# Side-chain swaps in a minibinder against a DUF2203 protein

The target was a DUF2203 domain-containing protein from the Nitrospinae/Tectomicrobia group.

Target sequence: MAIFTLEEARRLLPQVKDITQHYHDLVEEQRDALADPNDAAEVARVEQHMNELLQEWASALNALGVDVKGLWLADFDSGDGYYYCWQLGEADIEHFHRYETGFAGRRPIDLLD

Starting binder: SAKEFLFGIAALVFFLKMSGFSEEALERLRKIGRKPKDEAVILLEELIRDLRESGLYTEAELASATSYFNRIANQ

A model of the two together, with the target as the first chain:
Amino acid sequence: MAIFTLEEARRLLPQVKDITQHYHDLVEEQRDALADPNDAAEVARVEQHMNELLQEWASALNALGVDVKGLWLADFDSGDGYYYCWQLGEADIEHFHRYETGFAGRRPIDLLD
Amino acid sequence: SAKEFLFGIAALVFFLKMSGFSEEALERLRKIGRKPKDEAVILLEELIRDLRESGLYTEAELASATSYFNRIANQ
């Protein structure tokens, strides 16, 4: 994985957004196409296709040096014990979380001095 | 919805696989995703208890999985 300054992460973010939106839309199409969630064979096929899409998404972000630890979340390693973090739907990178706390412990980036 | 729950669980399985959860644990979780939500909550609690008793997973790993599941179940 790469190491980012905040400026570098923000500069890469438009590409991360485009990739993430693309795979999000593909996954939504799979969800909408599922006719019977009680049909085990259909569910297995849909799960397999979703896994393929998630793997492609994760690989695309990893190719940019970006870490992926949750659905539609992107982590940019600062090299200083925290990630700059972004979630699909957010306009910019405005949060960070420490390596040990994960996304649930995210805090506003202005708390970094 | 049942579709959203199923897809949420499939995504959780994907991320736990990346975190090194055993295939046995992942298969149990897949089966949980095919159950009604109220049954799935009970089965998830049993799975987490079994994983904790195995000694193979940290409390942080188990808490993350539980928190993610609860987000999915409350959609």
């Amino acid at each position: 994985m790469a190491i980012f300054t905040l400026e570098e992460a923000r500069r890469l973010l438009p590409q991360v957004k485009d990739i993430t939106q693309h795979y999000h839309d593909l996954v939504e199409e799979q969800r909408d196409a599922l006719a019977d969630p009680n049909d085990a064979a259909e569910v297995a096929r849909v799960e397999q296709h979703m896994n393929e899409l998630l793997q492609e998404w994760a690989s695309a972000l990893n190719a940019l040096g970006v870490d992926v630890k949750g659905l539609w979340l992107a982590d940019f390693d600062s090299g200083d014990g925290y990630y700059y973090c972004w979630q699909l739907g957010e306009a910019d990178i405005e949060h960070f979380h420490r390596y040990e706390t994960g996304f649930a412990g995210r805090r506003p980036i202005d708390l970094l001095d | 919805s049942a579709k959203e729950f199923l897809f949420g669980i499939a995504a959780l399985v994907f991320f736990l696989k990346m975190s090194g959860f055993s295939e046995e644990a992942l298969e149990r979780l897949r089966k949980i995703g095919r159950k009604p939500k109220d049954e799935a909550v009970i089965l998830l609690e049993e799975l987490i208890r079994d994983l904790r008793e195995s000694g193979l997973y940290t409390e942080a790993e188990l808490a993350s999985a539980t928190s993610y599941f609860n987000r999915i179940a409350n959609q």

All structures and binding effects described here were computed, not measured.

## Helix 1 and the target's helices

The first round, F7N+F14M in the binder's helix 1, was predicted to weaken binding greatly. Phe7 had rested against target Gln30, Arg31, Leu34, Val46 and Met50, and Phe14 against target Leu54 and Gln55. The variant could not be placed reliably. A small, polar asparagine probably suited Phe7's largely nonpolar site poorly, but the two swaps were not separated.

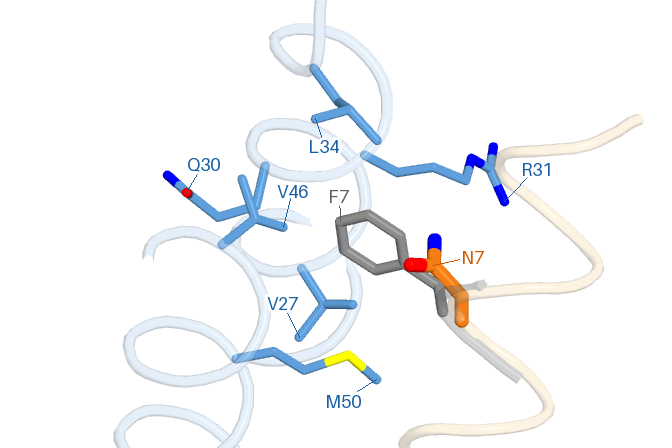
F7N, overlaid on the starting pose, near target Arg31, Leu34 and Met50, with the old side chain gray, the new one orange and target residues blue. Each close-up shows one of several predicted models, with close polar atoms joined by dashes; the description keeps to bonds found in a majority of the models.

K3H lowered predicted affinity. Binder Lys3 had touched target Leu34 and hydrogen-bonded to its backbone, whereas the variant had no dependable pose. Histidine may have lacked the reach for that bond.

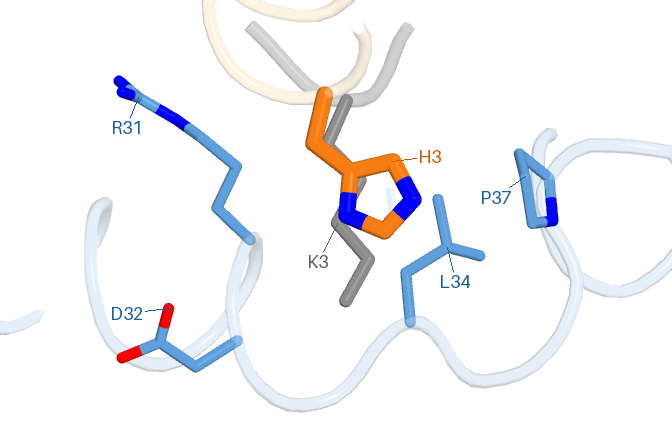
K3H near target Arg31, Asp32 and Leu34.

F14T was predicted to be neutral, so the starting sequence remained the working design. Binder Thr14 touched target Asn51 and Leu54, while binder Met18 picked up target Leu54 and Gln55, perhaps compensating for the missing ring. Binder Ala11 and Phe15 lost contact with target Leu71 and Trp57, respectively.

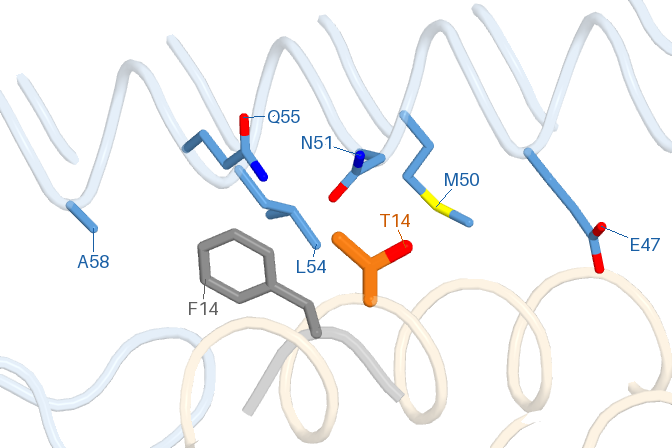
F14T beside target Asn51, Leu54 and Gln55.

At the same position, F14K was predicted to be deleterious. No trustworthy pose emerged. Since threonine had been tolerated, a positive charge near target Leu54 was a likelier cause than loss of the ring.

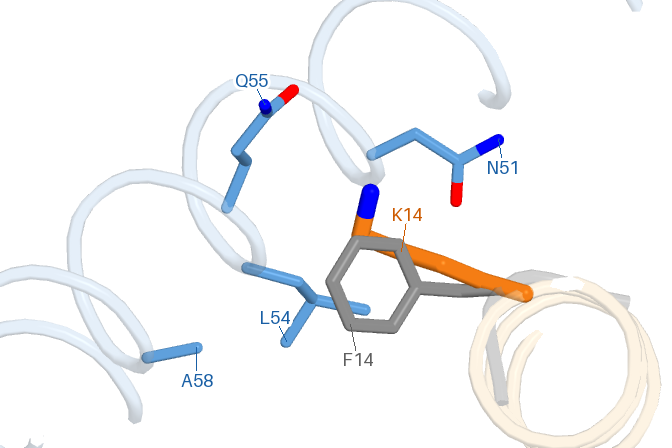
F14K near target Leu54, Gln55 and Ala58.

With K3D, predicted affinity was much lower, and the binder's placement was uncertain. Aspartate cannot donate a hydrogen bond to a backbone carbonyl as lysine can, so it plausibly forfeited the link to target Leu34.

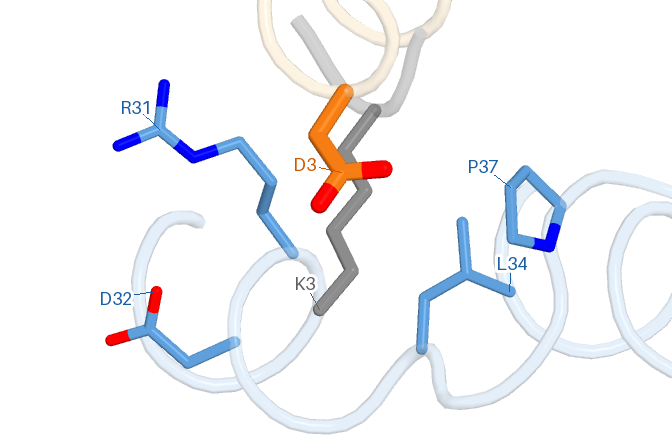
K3D beside target Asp32 and Leu34.

K3Y+T58S was predicted to weaken binding sharply, and gave no reliable pose. Binder Thr58 lay in a loop without lasting target contact. That, and the earlier position 3 swaps, cast suspicion on losing the lysine's bond to target Leu34, without isolating it.

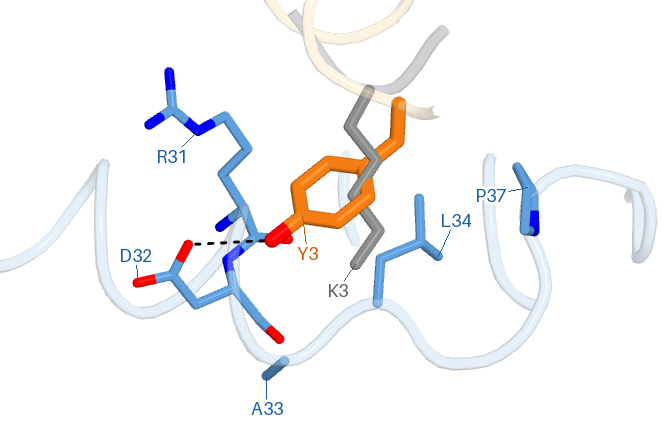
K3Y near target Arg31, Leu34 and Pro37.

E4R left predicted affinity about level and was not kept. Like binder Glu4, the arginine lay against target Arg31, although it brought two positive charges close together. Charge apparently mattered little here.

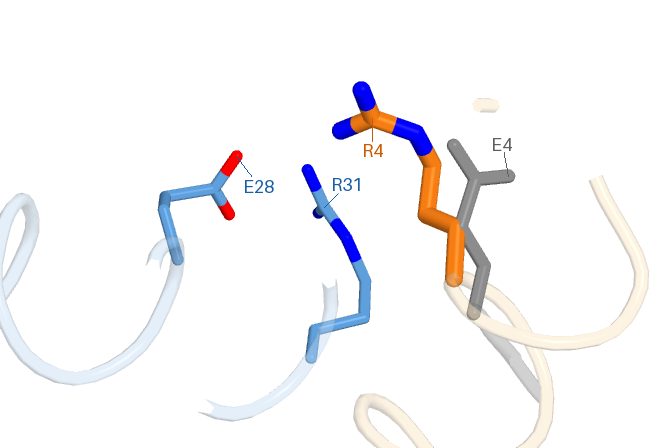
E4R beside target Glu28 and Arg31.

A10L was predicted to strengthen binding greatly and entered the working design. Binder Ala10 had reached only target Glu47, while Leu10 also reached target Met50, and binder Leu6 gained contact with target Pro37. The larger aliphatic side chain probably filled space that a methyl group had left empty.

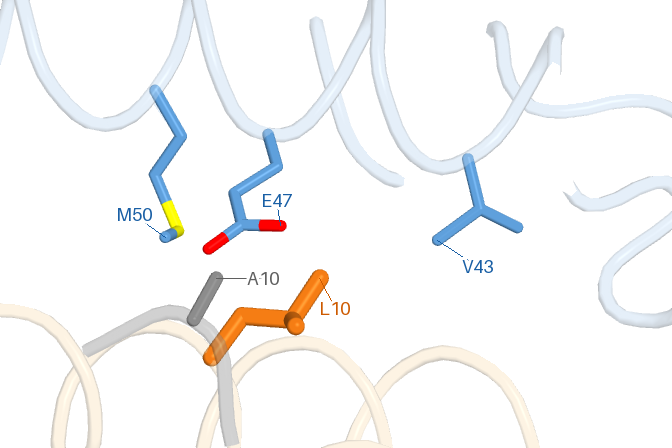
A10L among target Val43, Glu47 and Met50.

## The target's loops around Leu71 and Phe103

Y68D, in binder helix 4, raised predicted affinity and was carried forward. Tyr68 had leaned on target Gly70 and Leu71 and hydrogen-bonded to the latter's backbone, whereas Asp68 made no persistent contact in this round. The contacts did not explain the gain.

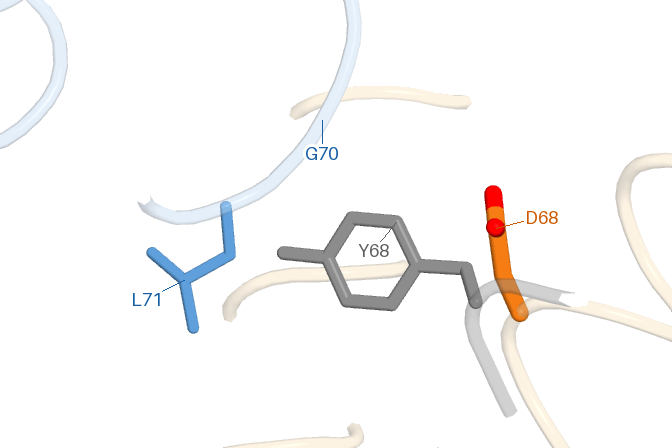
Y68D beside target Gly70 and Leu71.

F15E, in helix 1, was predicted to be strongly deleterious. Binder Phe15 had spanned target Trp57 and the stretch from Val68 to Leu71. Glutamate retained only target Gly70 and Leu71, adding a hydrogen bond to the latter's backbone. That bond probably could not repay the lost packing and the cost of pulling a charge out of water.

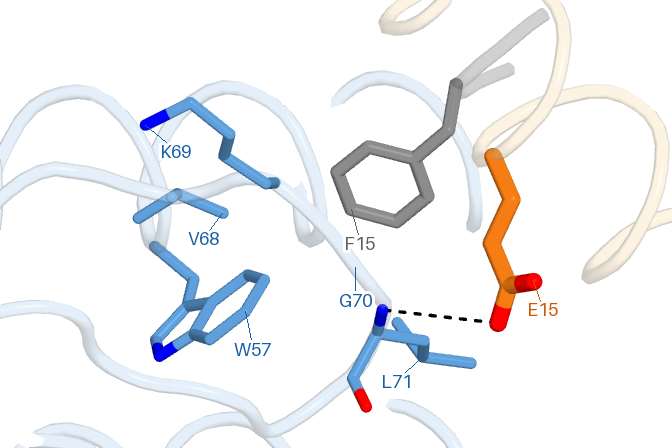
F15E among target Trp57, Val68 and Leu71.

S19K+S64N was predicted to be beneficial, and both swaps joined the working design. Neither serine had engaged the target consistently. In helix 1, Lys19 now lay against target Lys69 and hydrogen-bonded to its backbone. In helix 4, Asn64 touched target Gly102 and bonded to the backbone of target Thr101, Phe103 and Ala104. Loops often leave backbone groups available to longer polar side chains, though either swap could have supplied the gain.

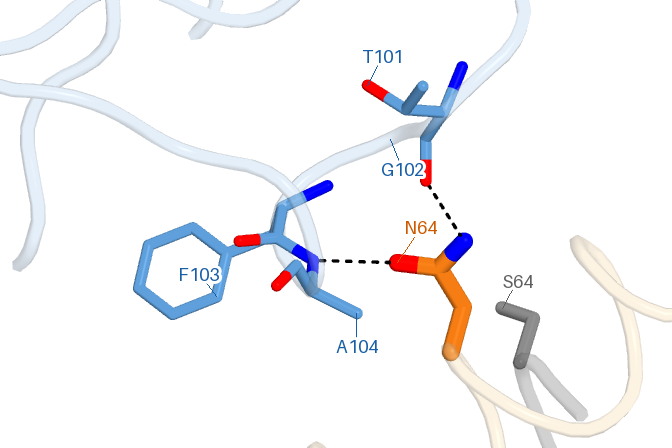
S64N along target Thr101, Gly102, Phe103 and Ala104.

Predicted affinity fell with R71N. From helix 4, binder Arg71 had hydrogen-bonded to the backbone of target Leu71 and rested on target Leu73 and Phe103. Asparagine maintained none of these contacts, presumably because it was too short.

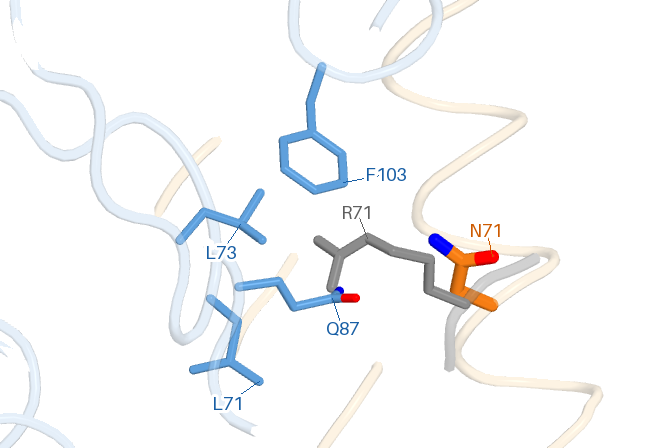
R71N near target Leu71, Leu73 and Phe103.

R30L+S67L was predicted to weaken binding severely. In helix 2, binder Arg30 had formed a salt bridge with target Glu47, which leucine could not replace. In helix 4, Leu67 kept the serine's contact with target Ala104 and added Phe103, which binder Arg71 lost. Either the broken bridge or crowding at the loop could have been responsible.

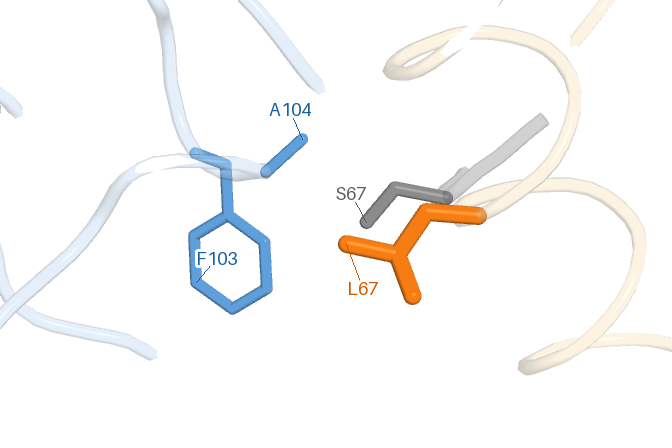
S67L beside target Phe103 and Ala104.

## Around target Glu47, Met50 and Arg31

F14Q was predicted to strengthen binding and was adopted. Binder Phe14 had lain against target Asn51, Leu54 and Gln55. Glutamine instead met target Glu47, Met50 and Asn51, hydrogen-bonding to Glu47 and Asn51. Its amide, both donor and acceptor, probably suited these polar partners. Further along the helix, binder Phe7 gained target Val27 and Glu28, while binder Glu4 lost a salt bridge to target Arg31.

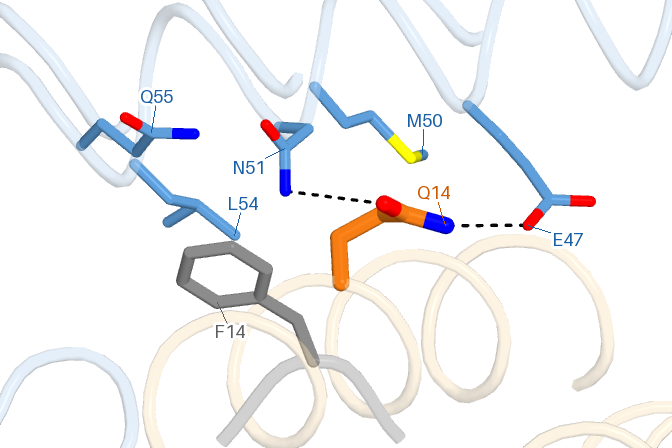
F14Q among target Glu47, Met50, Asn51 and Leu54.

E4Q was predicted to be neutral and was set aside. Binder Glu4 had rested on target Arg31, which glutamine only grazed. As with arginine earlier, the contact seemed to contribute little.

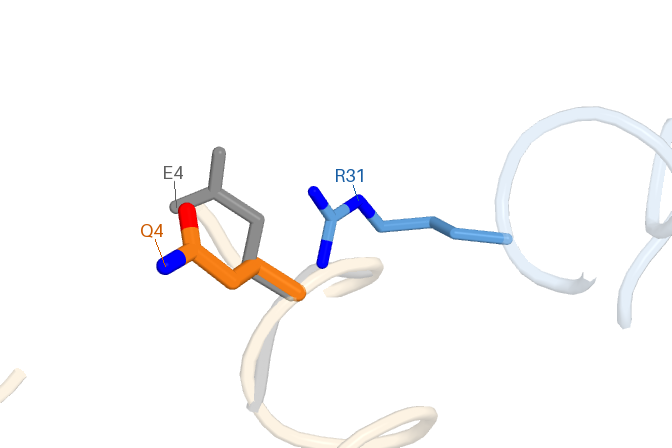
E4Q next to target Arg31.

For L10F+N64K, predicted affinity was far lower. Binder Phe10 kept target Met50 but traded Glu47 for Leu34 and Val43, and binder Gln14 lost its bond to target Glu47. Binder Lys64 formed a salt bridge with target Asp75 but gave up the asparagine's bonds to the backbone of target Lys69 and Phe103. An oversized ring, the lost loop bonds or both may have been to blame.

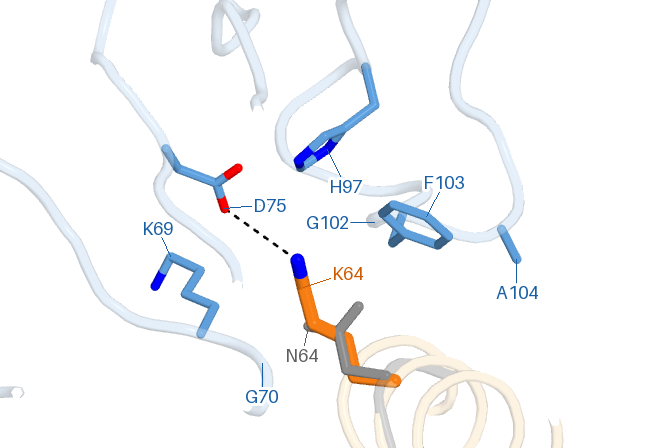
N64K near target Lys69, Asp75 and Phe103.

A11V+Q14M made little difference to predicted affinity and was not retained. Binder Val11 added target Val27 and Leu71 to the alanine's contact with Met50. Binder Met14 kept the glutamine's neighbors without its hydrogen bonds, and binder Leu10 lost target Glu47 and Met50. New nonpolar packing may have offset those losses.

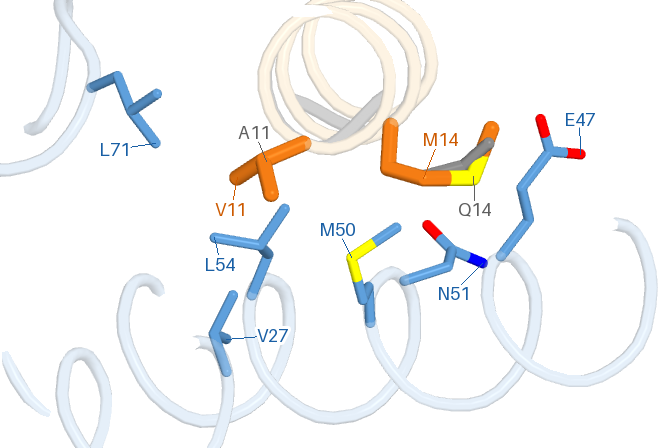
A11V+Q14M among target Val27, Met50, Asn51 and Leu71.

E4R, now made in the updated working design, was again predicted to be neutral. The glutamate's packing against target Arg31 gave way to a close approach of like charges, which flexible side chains and surrounding water may have softened.

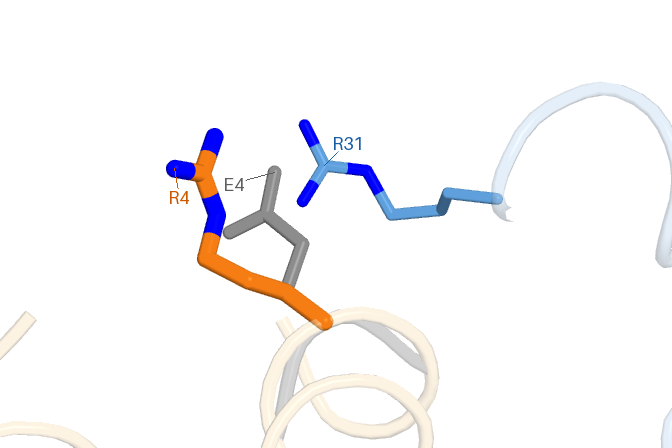
E4R next to target Arg31.

## Helix 4 beside target Leu73

R71S left predicted affinity essentially unchanged, and the working design kept its arginine. Serine lost both the bond to target Leu71's backbone and the contact with target Leu73. Asparagine had shed these too, at a predicted cost, so reach alone could not explain both results. By this round the arginine no longer touched target Phe103 and may have had less to lose.

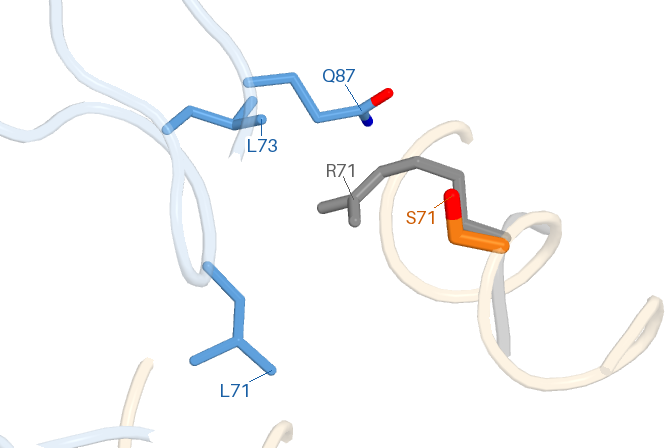
R71S near target Leu71, Leu73 and Gln87.

## The whole interface

The best design carried A10L+F14Q+S19K+S64N+Y68D, and its predicted affinity was far higher than that of the starting binder. Its interface was modelled with confidence, and binder Asp68 now touched target Gly70 and Leu71, bonding to the latter's backbone.

Best design: SAKEFLFGILALVQFLKMKGFSEEALERLRKIGRKPKDEAVILLEELIRDLRESGLYTEAELANATSDFNRIANQ

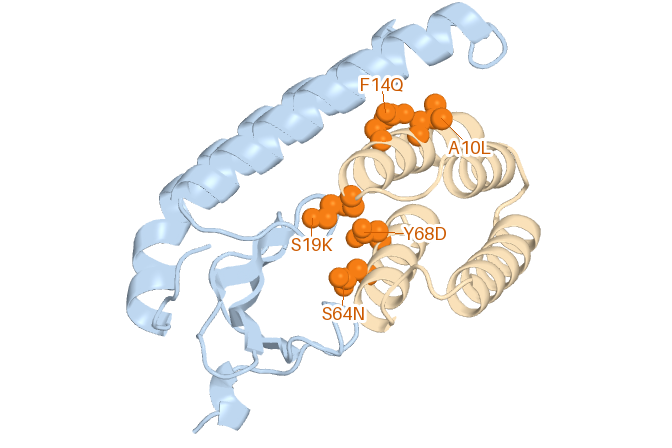
The whole complex, with the target pale blue, the binder pale orange and side chains that differ from the start as orange spheres.

Against this target, the predictions favored a nonpolar core on binder helix 1: Phe7 and Leu10 around target Met50, and Phe15 against target Trp57 and the Val68 to Leu71 loop. Single swaps supported Leu10 and Phe15, while the case for Phe7 rested on its contacts and a paired swap.

Around that core they favored polar binder side chains: Lys3 reaching the target backbone near Leu34, Gln14 bonding to target Glu47 and Asn51, and the pair Lys19 and Asn64 engaging the backbone of the target's loops. Aspartate was preferred to tyrosine at binder position 68, for unclear reasons. Binder position 4 tolerated either charge or none, and position 71 accepted serine in place of arginine.

The predictions argued against replacing binder Lys3, against lysine at position 14 or glutamate at 15, and against asparagine at 71. More tentatively, because these came in pairs, they disfavored a small polar residue at 7, a ring at 10, lysine at 64, leucine at 67 and loss of the salt bridge between binder Arg30 and target Glu47.